# Antibody substitutions against a MafI family immunity protein

The target is a MafI family immunity protein from Suttonella indologenes: MMIARIVRNLKIKNKLLFIFDKYKEQFSKTDLPYFINDEIELVEYGEYAIALENFCSNLYEFNVKIFQEDLEIIKECATLMKLKEETWNFIETI

The starting antibody Fv, numbered sequentially along each chain: VH: EVQLLESGGGLVQPGGSLRLSCAASGFTFRIFRMSWVRQAPGKGLEWVSAISPRGTSTYYADSVKGRFTISRDNSKNTLYLQMNSLRAEDTAVYYCVKYQEYYPFLGRQDPESWGRGTTVTVSS VL: QSVLTQPPSVSEAPGQRVTIACSGSSSNIGKSKVSWYQQLPGKAPTLLIYYNNKRQSGVSDRFSGSKSGTSASLAISGLQSEDEADYYCAAWDISLQGEVFGGGTKVTVL

Predicted structure:
């Protein structure tokens, strides 16, 4: 039970860090570099749900499109954390 | 209810130091970027400093770089501003600010909040 | 001298519309979201508008914001005596790596 939760959390952490790092260059030259660094920091400190919600909200606000395979990673993380579909269902893909 | 309560202001001579505190409650302090904004008597708003949710990134206005240090203690829900080498132009009301979070598709909003301010007077 | 430029004052009769211009540059308004603050006499500022045109919870729909290029505007329709205040625009400046404010605009209801 405790071990299963640790493995799930590590899976979520690694997937979020992968996605945030992959897309951080698209947030450059505005508030975005500081925003994405805040979200990476939140993931490093175990605040996965808030970090993902913030990231998805900023994809919308800055009209950033992502690859379909990355959206599937976001959906998986949201499911594991039992987040609402509204967290990601507006995200546009390339 | 979000509350931000600044303290530590006062009268200090030029070259002196003060440490401002902002006690936070009513929200999950550790997930919010925080800032200090000041307002000199009869003047407009001037941003002073900001700090990331866990304190790993800090930002300063050019007017205070090297003299002021922003920090936070998330275990005590407290934001700090250490002010060294104070000058007359640092005289102001200092506000603690919690940034707003907005989740358009979740119907949730954590409103931006400002404290009441604490007054710093730098005078001989 | 403020980084963002606002008129020092505007005035209009009750019920009318007033607009407040906020002029910046490509390093701030041109690349960052704009916020607007209301400061009533003797009070701390409160957020009215964030993300260029979104109203904070509890803010009347008489307030609206817009952004075009390196400039932003706050509009107040149906002007009321309670709207007499100082109004500030703000945005992050990527060159200064900090937030910048306008100098403030005093709104007077005639």
């Amino acid at each position: 039970m405790m071990i299963a939760r640790i493995v799930r959390n590590l899976k979520i952490k690694n997937k979020l860090l992968f996605i945030f790092d992959k897309y951080k260059e698209q947030f450059s030259k505005t508030d975005l570099p500081y925003f994405i660094n805040d979200e990476i920091e939140l993931v490093e400190y175990g605040e996965y749900a808030i970090a993902l919600e913030n990231f998805c909200s900023n994809l919308y606000e800055f009209n950033v499109k992502i690859f379909q395979e990355d959206l599937e990673i976001i959906k998986e993380c949201a499911t594991l954390m039992k987040l609402k579909e509204e967290t990601w269902n507006f995200i546009e893909t390339i | 209810e979000v509350q931000l309560l600044e303290s530590g202001g006062g009268l200090v001579q030029p070259g002196g130091s003060l440490r401002l505190s902002c006690a936070a409650s009513g929200f999950t302090f550790r997930i919010f970027r925080m800032s200090w904004v000041r307002q000199a008597p009869g003047k407009g708003l001037e941003w002073v400093s900001a700090i990331s949710p866990r304190g790993t990134s800090t930002y300063y206005a050019d007017s205070v770089k090297g003299r002021f240090t922003i920090s936070r203690d998330n275990s005590k829900n407290t934001l700090y501003l250490q002010m060294n080498s104070l000058r007359a132009e640092d005289t102001a009301v200092y506000y603690c600010v919690k940034y707003q979070e907005y989740y358009p598709f979740l119907g949730r909003q954590d409103p931006e909040s400002w404290g009441r301010g604490t007054t710093v007077t730098v005078s001989s | 001298q403020s980084v963002l430029t606002q008129p020092p004052s505007v005035s209009e009769a009750p019920g009318q519309r007033v607009t407040i211009a906020c002029s910046g540059s490509s390093s701030n308004i041109g690349k960052s979201k704009v916020s607007w603050y209301q400061q009533l006499p003797g009070k701390a500022p409160t957020l009215l508008i964030y993300y260029n045109n979104k109203r904070q919870s509890g803010v009347s729909d008489r307030f609206s914001g817009s952004k075009s290029g390196t400039s932003a505007s706050l509009a107040i329709s149906g002007l009321q005596s309670e709207d007499e205040a100082d109004y500030y625009c703000a945005a992050w400046d990527i060159s200064l790596q900090g937030e910048v404010f306008g100098g403030g605009t005093k709104v007077t209801v005639l």

All structures and outcomes here are computed rather than measured, and real binding may differ.

## 1. Heavy-chain S52L + Y103F + L106Y

Carrying heavy-chain S52L + Y103F + L106Y, the binder is predicted to be far weaker than the parent sequence, here the starting antibody. In the parent, Ser52 in CDR-H2 hydrogen-bonds to target Glu41. In CDR-H3, Tyr103 hydrogen-bonds to target Asn54, and Leu106 rests against target Glu53 and Glu86. The substitutions remove two hydroxyls and enlarge position 106, and no reliable pose emerges. Lost hydrogen bonds are a plausible cause, but the three effects cannot be separated, and the parent stays.

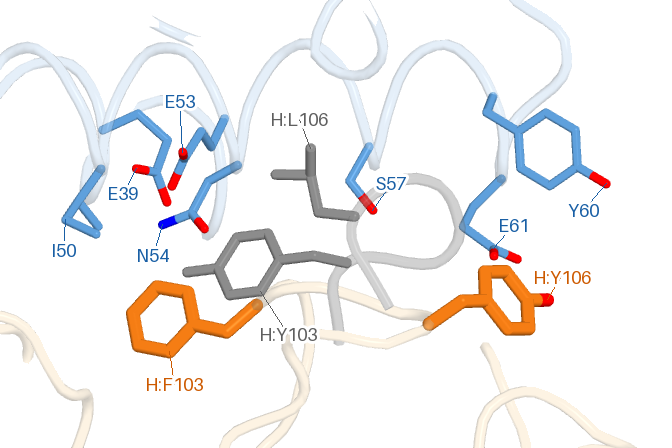
Heavy-chain Y103F + L106Y, laid onto the parent's pose near target Glu53, Asn54 and Ser57, with old side chains gray, new ones orange and target residues blue. In every panel, a dashed line is a polar contact in that particular model; some don't hold up in repeat predictions, and the text doesn't count them.

## 2. Light-chain I94Y

Predicted affinity following light-chain I94Y turns out far lower. Ile94 in CDR-L3 has no persistent contact with the target, yet with tyrosine the complex cannot be placed with confidence. The ring may be too bulky here, although the contacts offer no explanation. Isoleucine is kept.

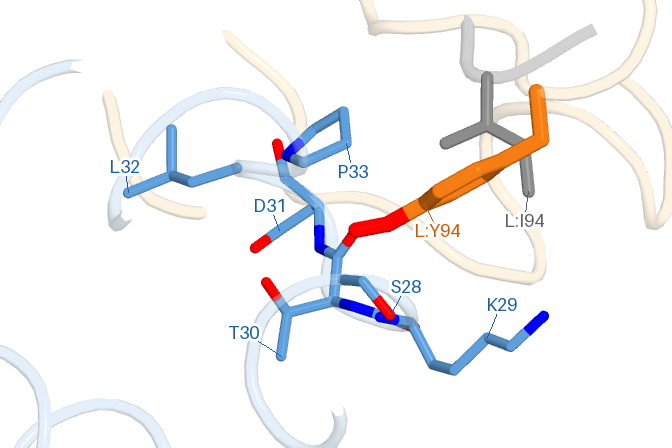
Light-chain I94Y beside target Thr30, Asp31, Leu32 and Pro33.

## 3. Light-chain K33F

For light-chain K33F, the prediction is a decline from the parent sequence. Lys33 in CDR-L1 makes no lasting target contact. Phe33 packs against target Asp31, Leu32 and Phe62 and forms a backbone-to-backbone hydrogen bond with Asp31, while heavy-chain Tyr103 gains contact with target Ser57. These gains do not explain the decline; perhaps a positive charge suits this acidic surface better. Lysine stays.

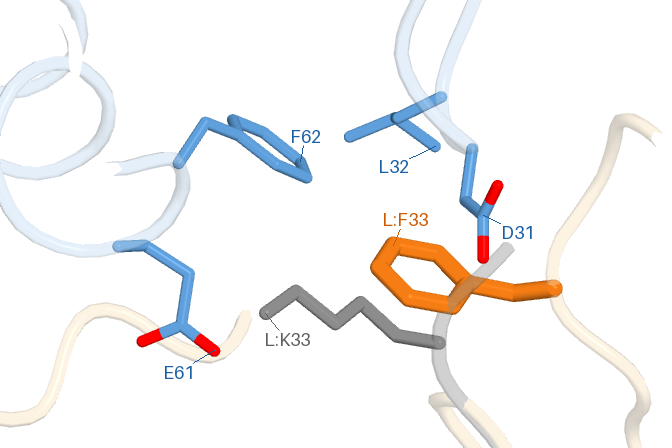
Light-chain K33F with target Asp31, Leu32, Glu61 and Phe62.

## 4. Heavy-chain Y102F

With heavy-chain Y102F, the binder is expected to be much weaker than the parent sequence. Tyr102 in CDR-H3 only grazes target Ser57 and Glu61, but removing its hydroxyl leaves no dependable pose. Such marginal contacts do not account for the loss, and the hydroxyl may instead support the loop's shape. Tyrosine is retained.

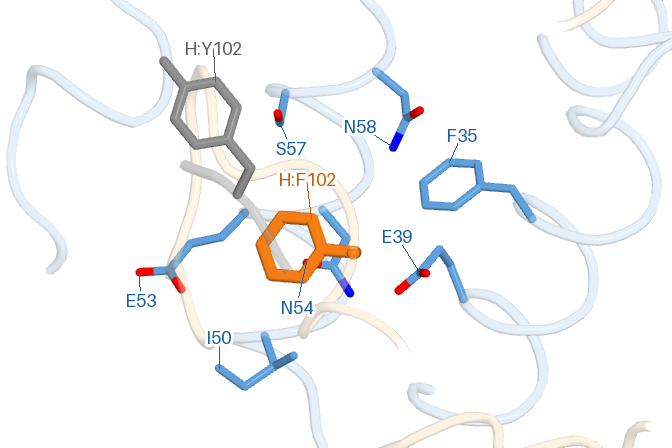
Heavy-chain Y102F, laid onto the parent's pose near target Asn54, Ser57 and Asn58.

## 5. Heavy-chain T56H

Modelled affinity after heavy-chain T56H falls steeply. Thr56 in CDR-H2 packs against target Glu41 and hydrogen-bonds to it through both backbone and side chain. With histidine, the model finds no convincing arrangement. A small hydroxyl-bearing residue probably meets this carboxylate in a way the larger imidazole cannot, and threonine remains.

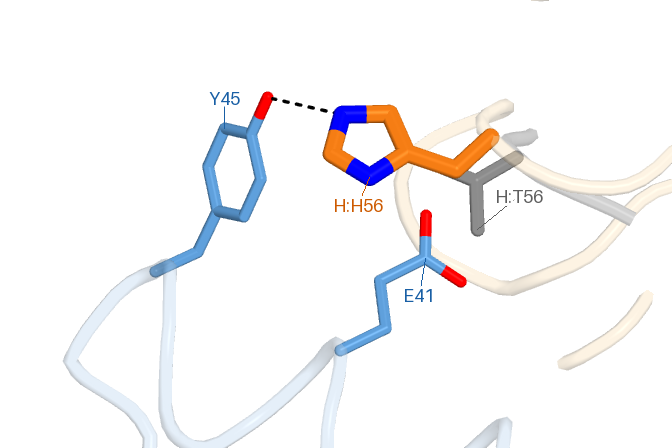
Heavy-chain T56H beside target Glu41 and Tyr45.

## 6. Heavy-chain R54Y

The forecast for heavy-chain R54Y is an improvement over the parent sequence. Arg54 in CDR-H2 forms a salt bridge with target Glu47, packs against Glu41 and Tyr45, and makes a backbone hydrogen bond to Glu41. Tyr54 keeps the Glu41 and Tyr45 contacts, replaces the salt bridge with a hydrogen bond, and extends its packing to target Leu42 and Glu47. Heavy-chain Gly55 also gains a backbone hydrogen bond to Glu41.

The ring seems to cover this partly hydrophobic patch better while still giving Glu47 a polar partner. This design becomes the parent sequence.

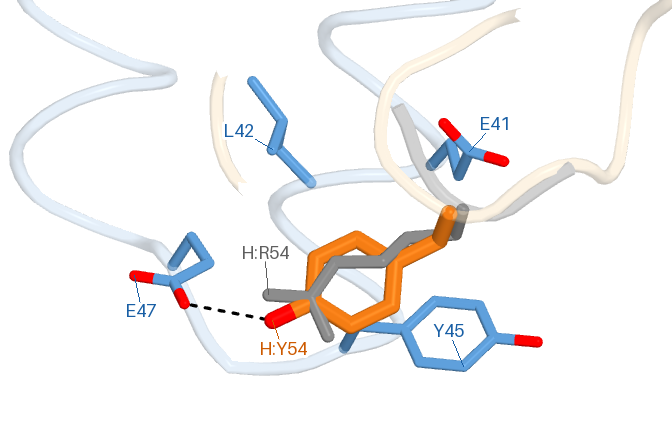
Heavy-chain R54Y among target Glu41, Leu42, Tyr45 and Glu47.

## 7. Heavy-chain T56D + F105Y with light-chain I94L

Bearing heavy-chain T56D + F105Y and light-chain I94L, the binder is predicted to be weaker than the parent sequence. Asp56 keeps the backbone bond to target Glu41 and adds a hydrogen bond to Tyr45, but loses threonine's side-chain bond to Glu41 and brings a negative charge close to it. In CDR-H3, Tyr105 packs against target Tyr60 and Phe90 as phenylalanine does. Light-chain Leu94 meets target Pro33, whereas isoleucine brushes Leu32. Charge repulsion is a likely but unisolated cause, and none of the three is kept.

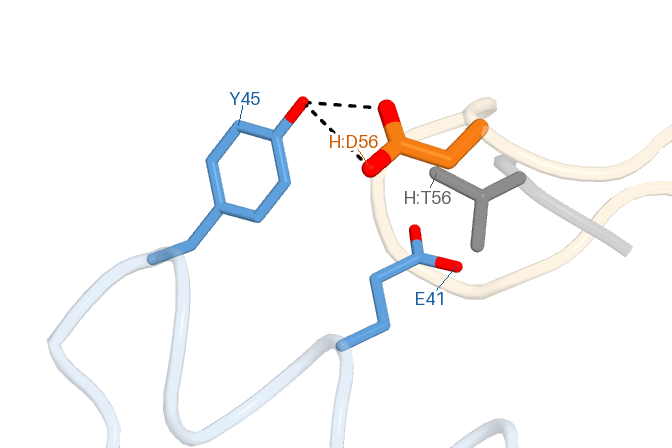
Heavy-chain T56D beside target Glu41 and Tyr45.

## 8. Light-chain W92L

Computed affinity following light-chain W92L comes out higher. In the parent, Trp92 in CDR-L3 lies against target Phe35. Leu92 reaches both Tyr34 and Phe35, and heavy-chain Leu106 picks up contact with target Lys84. A smaller hydrophobic side chain may settle more easily against these aromatic residues. The substitution joins the parent sequence.

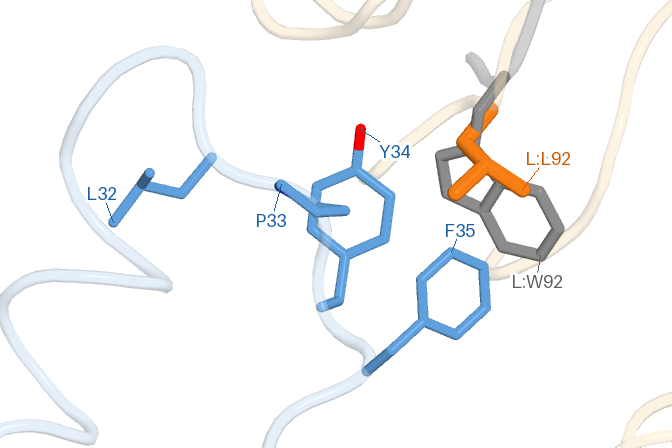
Light-chain W92L with target Pro33, Tyr34 and Phe35.

## 9. Heavy-chain Q100G + E101Y with light-chain K31N

For heavy-chain Q100G + E101Y with light-chain K31N, the model indicates an improvement over the parent sequence. In CDR-H3, Glu101 sits near the like-charged target Glu39, whereas Tyr101 is neutral and packs against target Asn54. Neither glutamine nor glycine at position 100 engages the target consistently. In CDR-L1, both Lys31 and Asn31 merely skim target Lys29, Thr30 and Asp31. Relief of repulsion is an appealing explanation, but no substitution is tested alone. All three are carried forward.

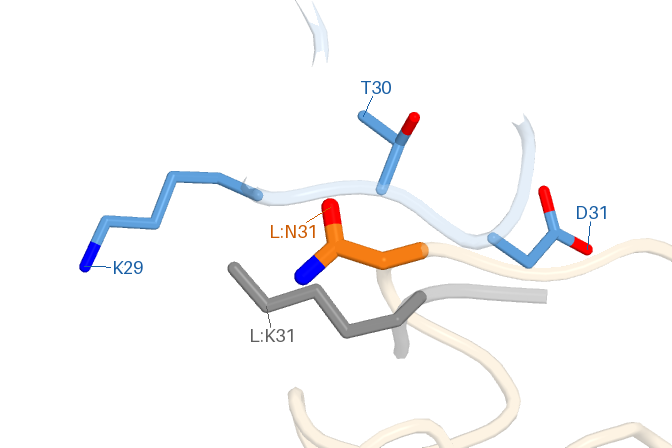
Light-chain K31N beside target Lys29, Thr30 and Asp31.

## 10. Heavy-chain L106W

Carrying heavy-chain L106W, the binder is probably weaker than the parent sequence, according to the model. Tryptophan contacts target Glu53 and Glu86 just as leucine does. Heavy-chain Arg33 gains a hydrogen bond to the backbone of target Tyr34, and heavy-chain Pro104 meets target Ser57, but light-chain Ile94 loses the contact it now has with target Asp31. The extra bulk finds no new partner and may shift the binder unfavorably. Leucine stays.

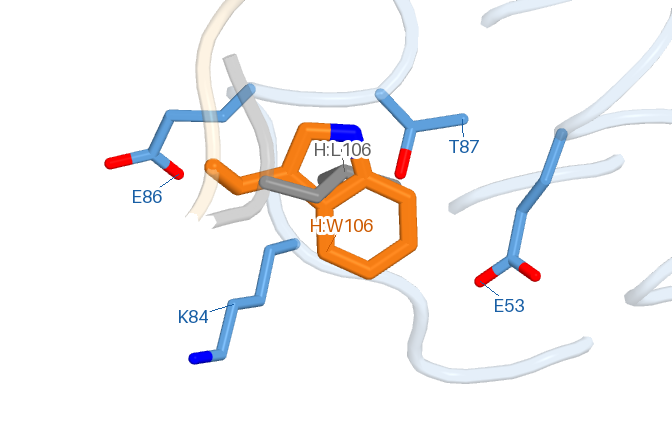
Heavy-chain L106W among target Glu53, Lys84, Glu86 and Thr87.

## 11. Heavy-chain Y54G

Predicted affinity following heavy-chain Y54G is lower. Glycine makes backbone hydrogen bonds to target Glu41 and Tyr45, but gives up all of tyrosine's packing on Glu41, Leu42, Tyr45 and Glu47, along with the hydrogen bond to Glu47. This suggests that the side chain contributes something backbone bonding cannot replace. Tyrosine is kept.

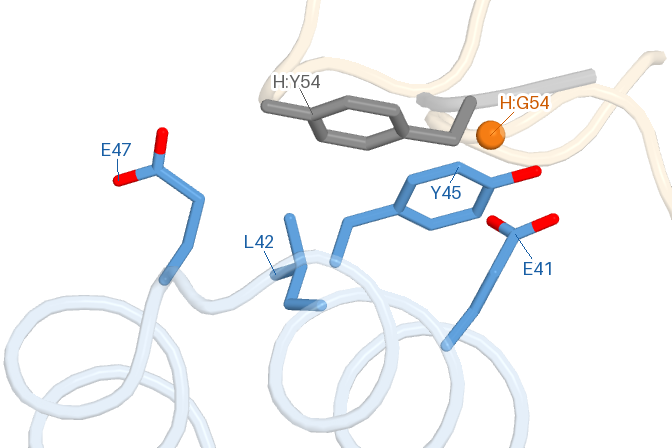
Heavy-chain Y54G with target Glu41, Leu42, Tyr45 and Glu47.

## 12. Light-chain I94V

For light-chain I94V, the prediction shows little departure from the parent sequence. Valine preserves isoleucine's contact with target Asp31 and adds Thr30, while light-chain Lys33 gains a backbone hydrogen bond to Asp31. Both side chains are compact and β-branched, which may explain why valine is tolerated where tyrosine is not. The parent is unchanged.

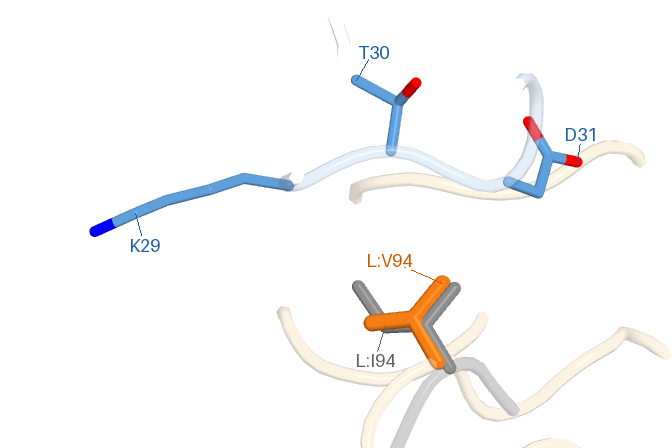
Light-chain I94V beside target Lys29, Thr30 and Asp31.

## 13. Heavy-chain Y54R with light-chain N31K + L92E

With heavy-chain Y54R and light-chain N31K + L92E, the binder is expected to be weaker than the parent sequence. Arg54 retains contact with target Glu41 and Tyr45 but loses Leu42 and Glu47, forming no salt bridge this time. Light-chain Lys31 remains peripheral, like asparagine. Light-chain Glu92 hydrogen-bonds to target Tyr34 but gives up leucine's packing, which in this parent involves Asp31 and Tyr34.

Heavy-chain Arg33 also loses its hydrogen bond to target Tyr34, and light-chain Ile94 its contact with Asp31. Reduced packing at positions 54 and 92 could contribute, though their shares are unknown. The parent stands.

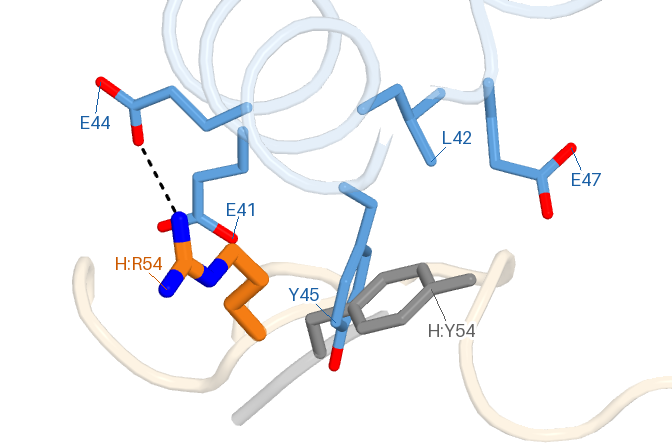
Heavy-chain Y54R with target Glu41, Leu42, Tyr45 and Glu47.

## 14. Light-chain S32P

Modelled affinity after light-chain S32P is essentially unchanged. Ser32 in CDR-L1 packs against target Asp31 and hydrogen-bonds to it, while proline keeps only the packing. The bond may be worth little, or proline's rigidity may compensate for it. Serine remains.

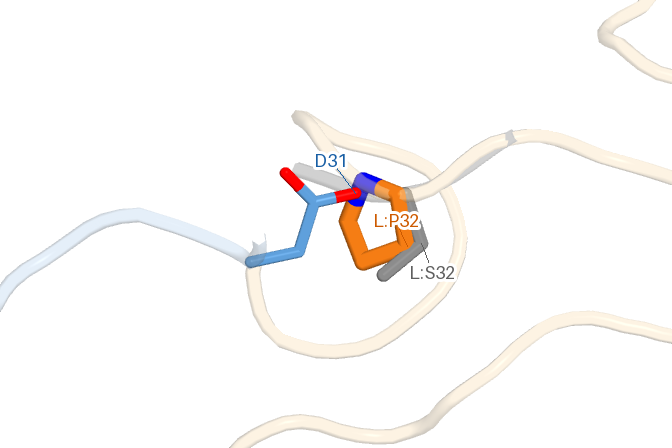
Light-chain S32P beside target Asp31.

## 15. Heavy-chain P53N

The forecast for heavy-chain P53N is a large decline from the parent sequence. Pro53 in CDR-H2 packs against target Asp38 and Leu42. Asparagine keeps Leu42 and adds a backbone hydrogen bond to target Glu41, but loses Asp38, and heavy-chain Tyr54 no longer reaches Leu42. Proline probably holds the loop in a shape that presents the neighboring ring to the target, and it is retained.

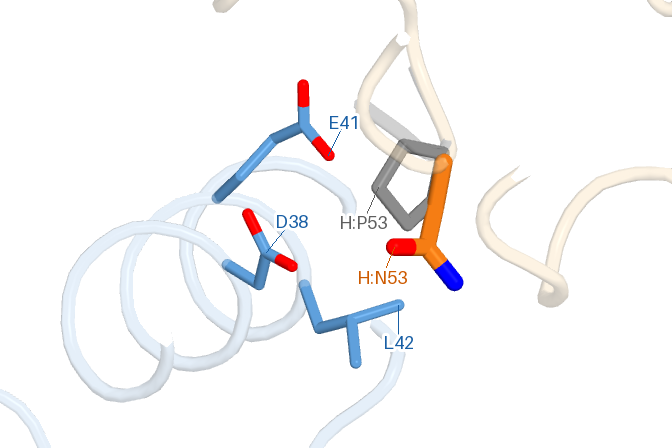
Heavy-chain P53N with target Asp38, Glu41 and Leu42.

## The final design and the target's preferences

Design 9 is the best overall, with a confidently modelled interface and far better predicted binding than the start. It carries heavy-chain R54Y + Q100G + E101Y and light-chain K31N + W92L.

Its sequence is: VH: EVQLLESGGGLVQPGGSLRLSCAASGFTFRIFRMSWVRQAPGKGLEWVSAISPYGTSTYYADSVKGRFTISRDNSKNTLYLQMNSLRAEDTAVYYCVKYGYYYPFLGRQDPESWGRGTTVTVSS VL: QSVLTQPPSVSEAPGQRVTIACSGSSSNIGNSKVSWYQQLPGKAPTLLIYYNNKRQSGVSDRFSGSKSGTSASLAISGLQSEDEADYYCAALDISLQGEVFGGGTKVTVL

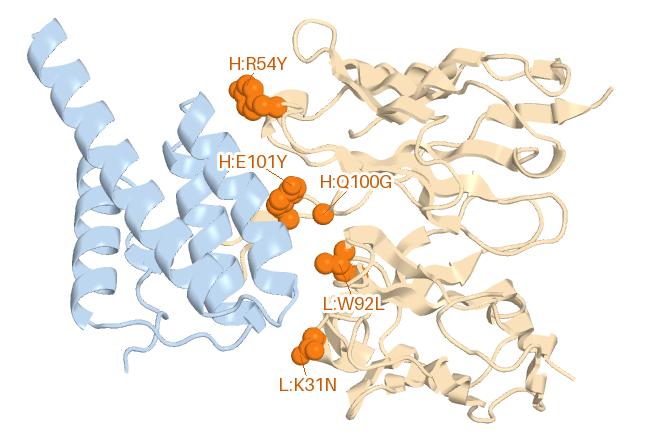
The whole final complex, with the target pale blue, the binder pale orange and side chains that differ from the start as orange spheres.

The predictions favor a CDR-H2 that surrounds target Glu41 with hydrogen bonds from its backbone and from the small hydroxyl side chains of Ser52 and Thr56. Beside these, they favor a rigid Pro53 and an aromatic, hydrogen-bonding Tyr54 covering target Leu42, Tyr45 and Glu47.

In CDR-H3, the favored design has tyrosines at 101 to 103, with Tyr101 and Tyr103 against target Asn54. Phe105 meets target Tyr60 and Phe90, and position 106 prefers leucine to tryptophan. Heavy-chain Arg30, Arg33 and Arg108 form modelled salt bridges with target Glu47, Asp38 and Glu53 respectively, although none is varied here.

In the light chain, the predictions favor leucine at 92 against target Tyr34, isoleucine or valine at 94, and lysine at 33, which finally lies against target Glu61 and Phe62. Position 32 accepts serine or proline.

They disfavor larger rings at heavy-chain 56 and 106 or light-chain 33, 92 and 94, as well as loss of heavy-chain Pro53, the Tyr54 ring or the Tyr102 hydroxyl. More tentatively, since the evidence comes from combined substitutions, they argue against acidic side chains near target Glu39 and Glu41.